# Reviewing a helical minibinder for Endonuclease III

The site on this Endonuclease III, a protein from the PVC group of bacteria, mixes oily side chains with charged ones and exposed loop backbone. A binder has to cover the nonpolar surface while accommodating the polar groups beside it. Every structure and outcome here is computed, from models assessed where the two proteins meet, and none is measured.

Target sequence: MFPVAECALHHESAFQLLVATILSAQCTDERVNMATPELFQKYPDAATLAESRQEDVEAIVKPLGFFRNKASNIRAMAASLVERFEGNVPQCLDDLVTLPGVGRKTASVVLGTWFGIPSGVVVDTHVRRISNLLGLTTSQNPEIIERDLMQLLPKKDWINFSHRIIHHGRRTCIARRPRCTDCDLLPMCPRVGLPPIHE

Starting binder, 74 residues: QSERERELEELLYRASDILFIMRVRLKKYEREFREKARRGEASPKDEEEYERFRRAFEESPERVIRKVLRRLRQ

A model of the two together, with the target as the first chain:
């Protein structure tokens, strides 16, 4: 069965996803998911979190590490949502990255996962490797690879590209030994950097 | 959900991925060839290679579909 969940962080709203994503910095998704049920029970929306006490939030997120900064960031982020966006999570990258604790990566996760709005092409180890093998980029830098792919792909394909490349990398284009003789892409693949196929 | 149904789903997903990636690779090749041609650097050999690539791409969806159909008959 094909896995159904796109994001391992539990959430029931854009706000919850944004909070969980901020908390996931240098922390496992599993560990974040252990803390967020209590956090979201007490502070279900931006208004309630904005009015919280720092020490109460710290106590809930203490197991996550960097908890003082994480608590401060999510409280400040919530306050900013209330002040600037009527308590709603904005649907554009430029607005999201102005929120405390929210960088481009966090903003892209929220836009893609909750709103279905592609803000870029996700570049993981599969995408980096296979995009180079296919001659779609010549860089090893994820930011440059992302730009190369965004220029090549229509916006509607940015999310799907990453998913399909990852799936292909897990099944056929294996990092240790790509299965090129069994690969239907072989007639069209330049196999950049791979040795020639014998007979 | 039966084992055969899971196998067929996987086959369809892989075929779908291949066809998508083929289109992306074709777009990249076209862009590179057009840029080379614009700079006056495309030789007749380059044009022949590009046309062979286009023909291979045009035939690939049917080949992939035939492969899927053969598996369905087994």
């Amino acid at each position: 069965m094909f896995p159904v969940a796109e994001c391992a962080l539990h959430h029931e709203s854009a706000f919850q996803l944004l909070v969980a994503t901020i908390l996931s910095a240098q922390c496992t998704d599993e560990r974040v998911n252990m803390a967020t049920p209590e956090l979201f029970q007490k502070y279900p929306d931006a208004a309630t979190l904005a009015e919280s006490r720092q020490e109460d939030v710290e106590a809930i997120v203490k197991p996550l590490g960097f908890f003082r900064n994480k608590a401060s960031n999510i409280r400040a982020m919530a306050a900013s949502l209330v002040e600037r966006f009527e308590g709603n999570v904005p649907q554009c990258l430029d607005d999201l990255v102005t929120l405390p604790g929210v960088g481009r990566k966090t903003a892209s996760v929220v836009l893609g996962t909750w709103f279905g709005i592609p803000s870029g092409v996700v570049v993981d180890t599969h995408v980096r490797r296979i995009s180079n093998l296919l001659g779609l980029t010549t860089s090893q830098n994820p930011e440059i690879i992302e730009r190369d792919l965004m220029q090549l792909l229509p916006k509607k394909d940015w999310i799907n590209f990453s998913h399909r490349i990852i799936h292909h990398g897990r099944r056929t284009c294996i990092a240790r030994r790509p299965r090129c003789t069994d690969c239907d892409l072989l007639p069209m693949c330049p196999r950049v950097g791979l040795p020639p196929i014998h007979e | 959900q039966s084992e055969r149904e899971r196998e067929l789903e996987e086959l369809l997903y892989r075929a779908s991925d291949i066809l998508f990636i083929m289109r992306v690779r074709l777009k990249k090749y076209e862009r590179e060839f057009r840029e080379k041609a614009r700079r006056g650097e495309a030789s007749p050999k380059d044009e022949e290679e590009y046309e062979r690539f286009r023909r291979a791409f045009e035939e690939s969806p049917e080949r992939v579909i035939r492969k899927v159909l053969r598996r369905l008959r087994q």

The binder's helix 1 lies along the site, and its helix 2 meets a target loop that includes D184 and M188. Each candidate is built from, and compared with, the reference, meaning the best design so far.

## Helix 1 beside the target's R164

The first candidate carries S16D, replacing a helix 1 serine that hydrogen-bonds to the target's R164. Predicted binding is about the same, and the reference stands. The aspartate forms a salt bridge with R164, so it may simply trade one adequate polar interaction for another.

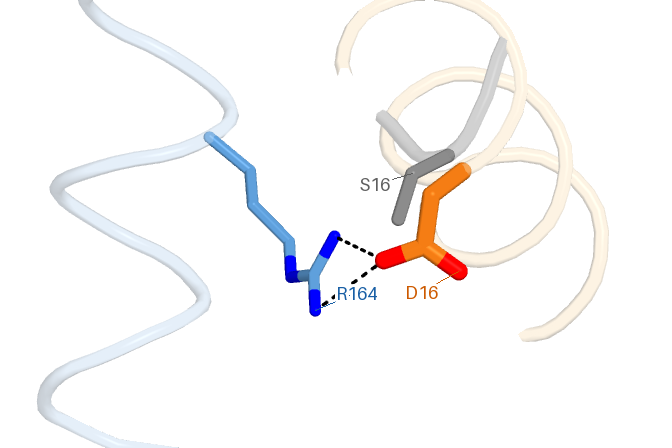
S16D beside the target's R164, with the old side chain in gray, the new one in orange and target residues in blue. The close-ups each come from a single predicted structure, whose polar contacts are dashed; the text follows the consensus of the predictions, so the two can differ.

F20W enlarges a ring in the middle of helix 1 that rests against the target's D157, F161 and R164. Predicted affinity is far lower, and the replacement is dropped. The binder has no reliable modelled placement, so there are no new contacts to read. A space that suits phenylalanine may be too tight for tryptophan's double ring.

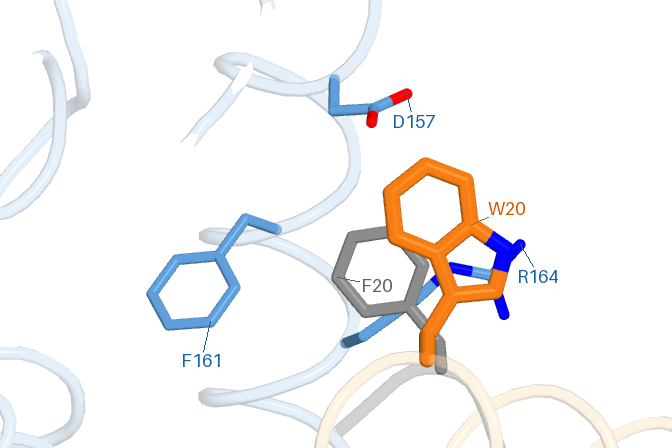
F20W with the target's D157, F161 and R164.

## The loop around the target's D184

On helix 2, R63N replaces an arginine that forms a salt bridge with the target's D184 and a hydrogen bond to its backbone. Predicted binding holds level, so R63 stays. The shorter asparagine makes no lasting contact with the target. The arginine's bonds apparently add little, perhaps because the binder's K67 also pairs with D184.

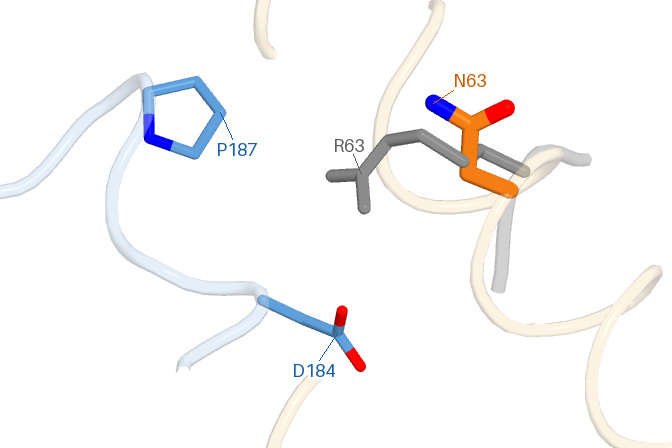
R63N near the target's D184 and P187.

M22L changes a helix 1 methionine that touches the target's D184, L185 and M188. Predicted binding is stronger, and this candidate becomes the reference. Leucine keeps the contacts with L185 and M188 but no longer reaches D184. A branched, less flexible side chain probably fits these nonpolar neighbors well without crowding the acid.

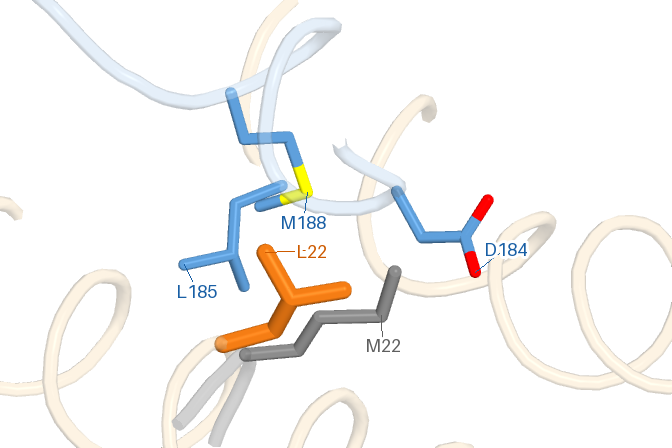
M22L with the target's D184, L185 and M188.

## The flanks of the interface

Y13H alters a helix 1 tyrosine that lies against the target's F2 in the starting model but has no consistent partner in the reference. The result is a predicted gain, and H13 is carried forward. The histidine settles against the target's H167. Elsewhere, the binder's E10 gains a hydrogen bond to H167, and its K67 gains one to the backbone of the target's D182. The smaller ring may let this end of the helix sit more snugly.

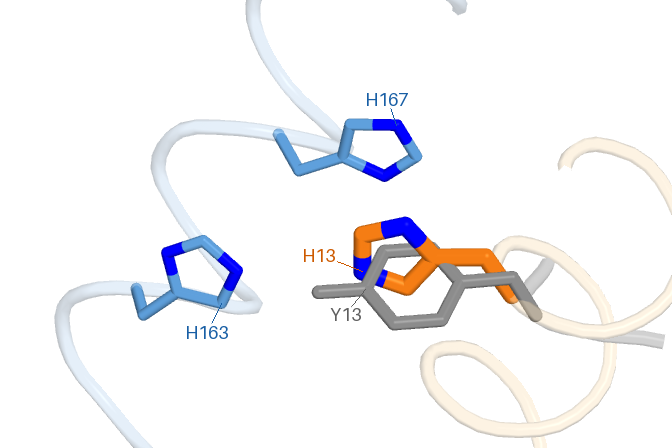
Y13H near the target's H163 and H167.

F57H puts a polar ring in place of a helix 2 phenylalanine that leans on the target's M188. Predicted affinity falls sharply, and F57 is retained. Histidine still touches M188, but the binder's R63 loses contact with the target's P187, and K67 no longer nestles against D184. A polar ring is probably a poor cover for methionine, and it may unsettle helix 2 along the loop.

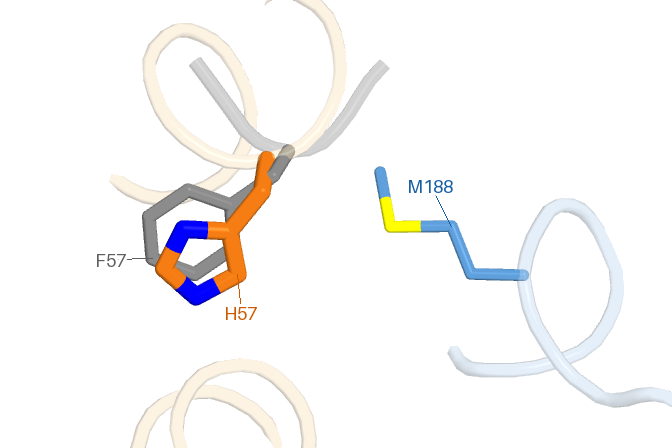
F57H against the target's M188.

R31E reverses the charge of a helix 1 arginine that hydrogen-bonds to the backbone of the target's Q151. There is no clear change in predicted binding, and the reference is kept. Glutamate loses that bond and only grazes the target's L152, which suggests that neither the bond nor the positive charge matters much at this edge.

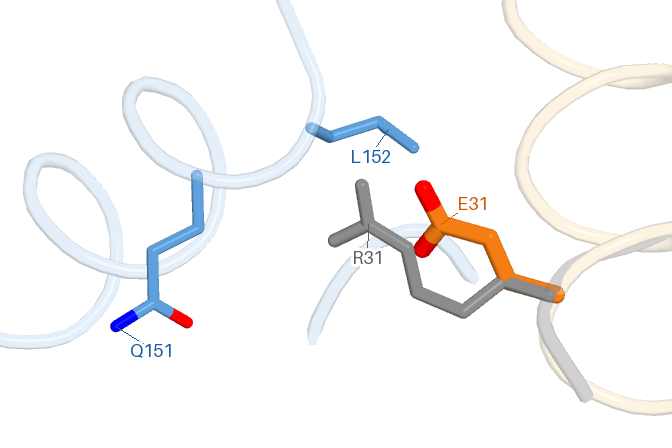
R31E near the target's Q151 and L152.

The next candidate combines R31A, F53L and L69A. In the reference, R31 bonds to the target's Q151 backbone, F53 on helix 2 touches the target's M188, and L69, farther along that helix, has no regular target contact. Predicted affinity is higher, and all three replacements enter the reference.

L53 still meets M188, while neither new alanine engages the target. The binder's A56 now also touches M188, and its R52 bonds to the backbone of the target's P187, although E10 and H13 lose their contacts with the target's H167. A smaller residue at 53 might let helix 2 approach the loop more closely, but the gain cannot be assigned to any one replacement.

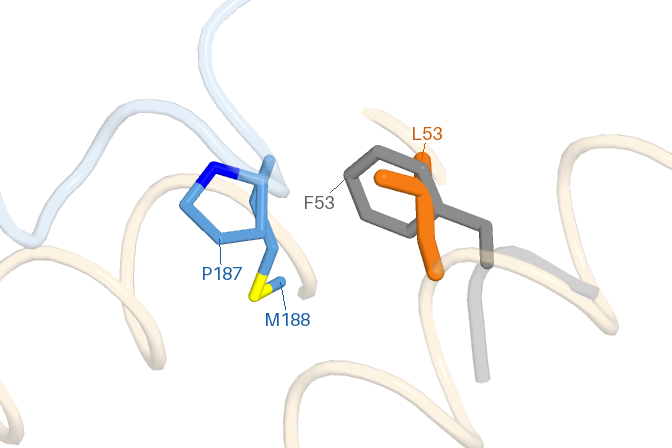
F53L with the target's P187 and M188.

## Binder position 17 and its surroundings

D17R replaces a helix 1 aspartate that lies against the target's R164 and forms a salt bridge with it. The predicted loss is large, and D17 stays. The model yields no trustworthy arrangement of the complex. The likely cause is that a bulky positive side chain now faces another positive charge where an attractive pair had been.

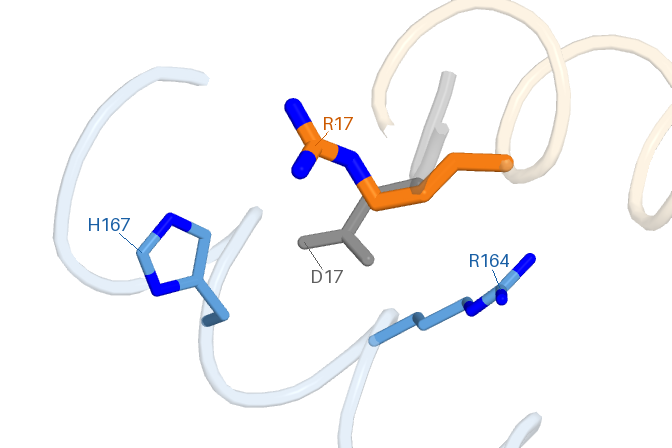
D17R with the target's R164 and H167.

D17E lengthens the same aspartate, the partner of the target's R164, by one carbon. Predicted affinity is essentially unchanged, so the reference keeps D17. Glutamate touches R164 without the salt bridge and hydrogen-bonds to the target's H167, while the binder's R14 gains a bond to the target's H168. In exchange, the binder's E10, S16 and K67 lose polar links to the target's R171, R164 and D182, respectively. These shifts seem to cancel, suggesting that an acid suits this position even when its exact bonds vary.

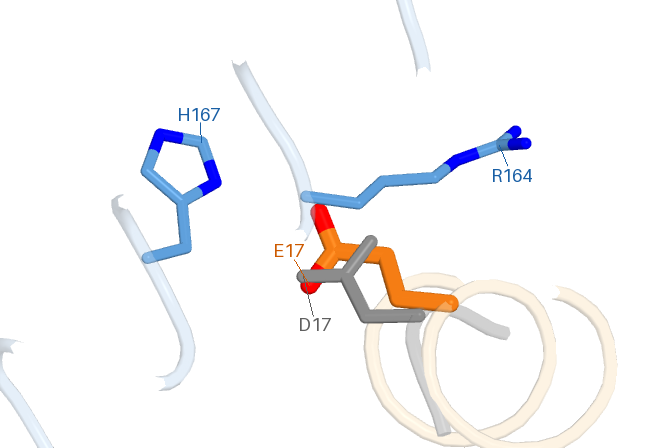
D17E with the target's R164 and H167.

Another candidate joins D17R to E47Y and L53F, both on helix 2. D17 pairs with the target's R164, E47 has no persistent target contact, and L53 touches the target's M188. Predicted binding is much weaker, and none of the three is kept. No dependable pose emerges. D17R alone produces a loss of this kind, so little can be learned about the other two replacements.

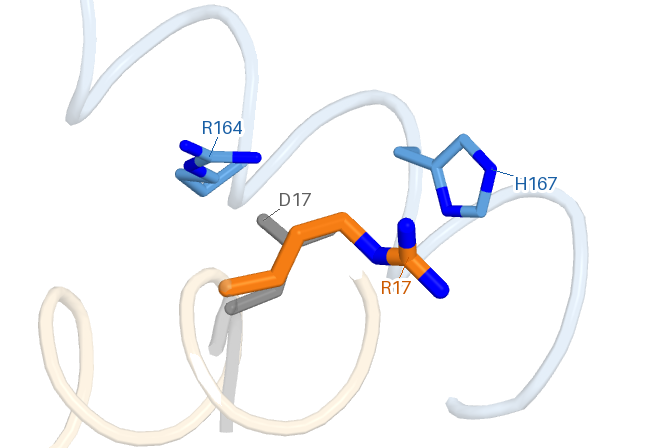
D17R, from the candidate with E47Y and L53F, beside the target's R164 and H167.

D17R also appears with K27R and A31I, all on helix 1. Besides the D17 salt bridge to the target's R164, this alters K27, which lies on the target's L152 and bonds to its backbone, and A31, which stays clear of the target. A large predicted loss leaves the reference in place. The binder's position is uncertain, and repulsion at 17 could account for that whatever the other replacements do.

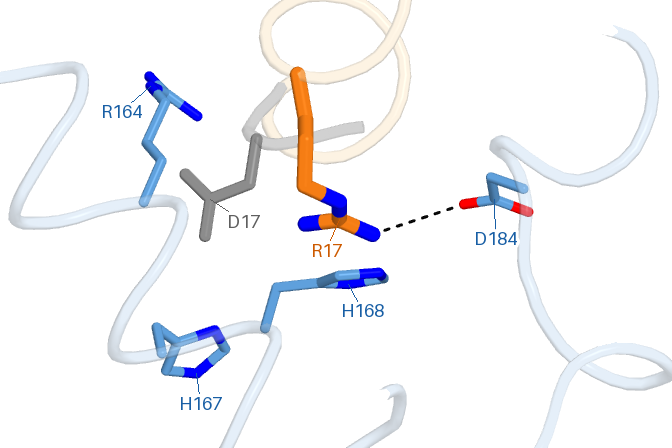
D17R, from the candidate with K27R and A31I, among the target's R164, H167, H168 and D184.

The combination of D17R, I18M and I21F reworks the center of helix 1. D17 faces the target's R164, I18 touches its D184 and L185, and I21 sits among its I165, H168 and L185. Predicted affinity is far lower, and the candidate is set aside. The complex cannot be modelled with confidence. Phenylalanine might crowd the space at 21, but its effect and that of I18M cannot be separated from D17R.

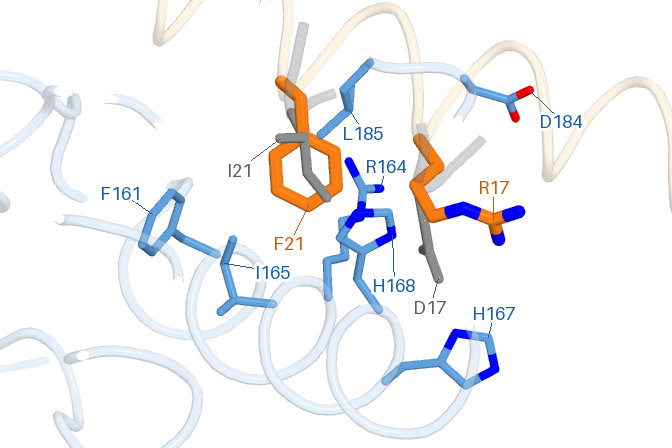
I21F and D17R with target residues including R164, I165, H168 and L185.

A further candidate groups D17R, I21F and K27R, whose original residues meet the target at R164, at I165, H168 and L185, and at L152, respectively. Predicted binding weakens greatly, and the reference is unchanged. Again there is no credible placement to inspect. Since D17R is enough to cause this, I21F and K27R remain untested in their own right.

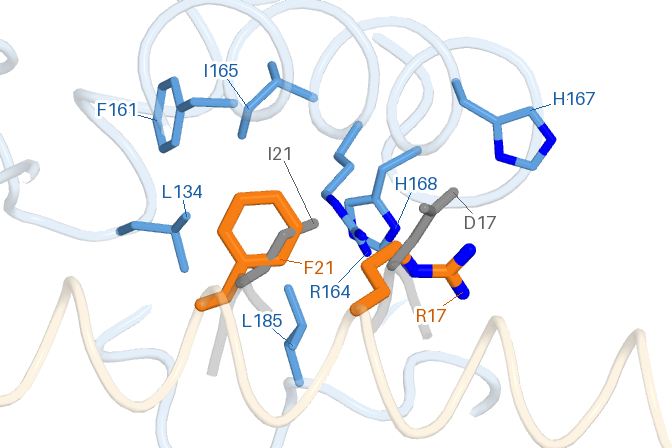
I21F and D17R, from the candidate with K27R, with target residues including F161, R164, I165 and L185.

## Around the target's M188

F57H is now tried on the reference that carries L53, where F57 still rests on the target's M188. It brings a large predicted loss and is not adopted. Histidine keeps touching M188, but the binder's K28, R63 and K67 lose contacts with the target's G135, P187 and D182, respectively. The same outcome in both backgrounds supports the inference that this position needs a nonpolar side chain.

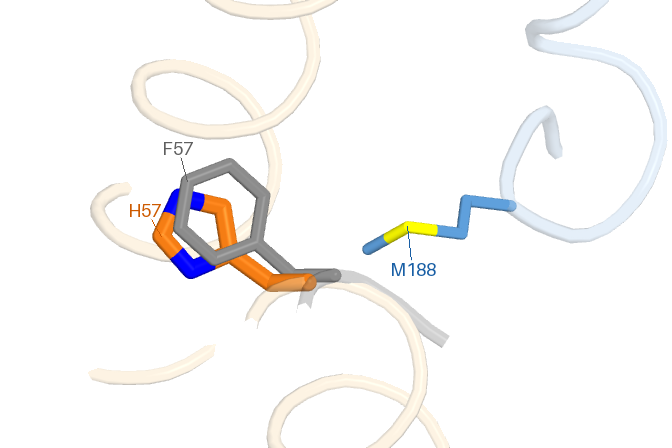
F57H, in the binder carrying L53, beside the target's M188.

R25V shortens a helix 1 arginine that bonds to the backbones of the target's L134 and M188 and lies along M188 and P190. Predicted binding is comparable, and R25 remains. Valine makes nonpolar contact with L134 and M188, while the binder's R63 loses its bond to the target's D184 backbone. Hydrophobic contact may make up for the missing hydrogen bonds.

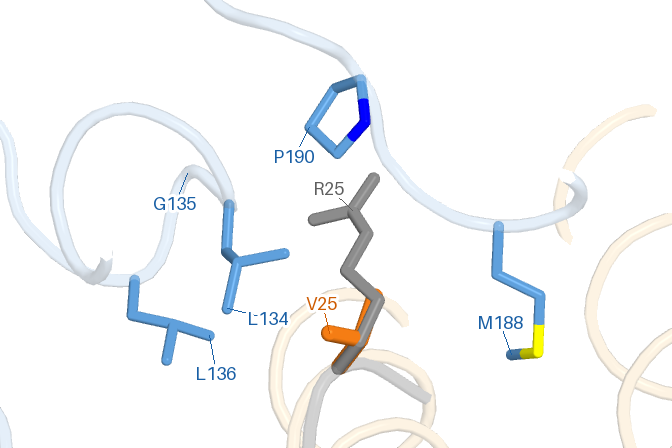
R25V with the target's L134, G135, L136, M188 and P190.

## What this target wants from a binder

The best design carries Y13H, M22L, R31A, F53L and L69A. Its predicted binding is far stronger than that of the starting binder, and its interface is modelled with confidence.

Final sequence: QSERERELEELLHRASDILFILRVRLKKYEAEFREKARRGEASPKDEEEYERLRRAFEESPERVIRKVARRLRQ

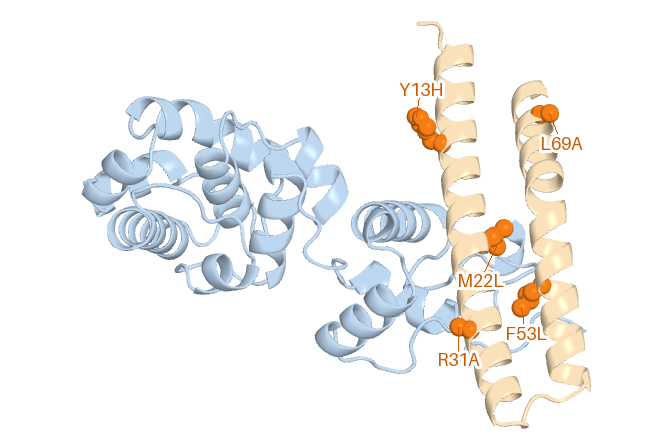
The whole final complex, with the target in pale blue, the binder in pale orange and side chains that differ from the start as orange spheres.

The predictions favor a nonpolar stripe on the binder's helix 1, with F20 against the target's F161 and R164, and L22 against its L185 and M188. The binder's I18, I21 and V24 complete that stripe, though none is varied alone. Beside it, position 17 calls for an acid, aspartate or glutamate, facing the target's R164. Histidine is preferred to tyrosine at 13, although its contact with the target's H167 does not persist in the final model.

On helix 2, the models favor nonpolar cover for the target's M188, with phenylalanine at 57 and support from L53 and A56. The leucine at 53 is favored only as part of a group with A31 and A69.

Binder positions 16, 25, 31 and 63 each tolerate a change of chemistry with little predicted effect, so their polar bonds look negotiable. The replacements to avoid, according to the predictions, are arginine at 17, tryptophan at 20 and histidine at 57.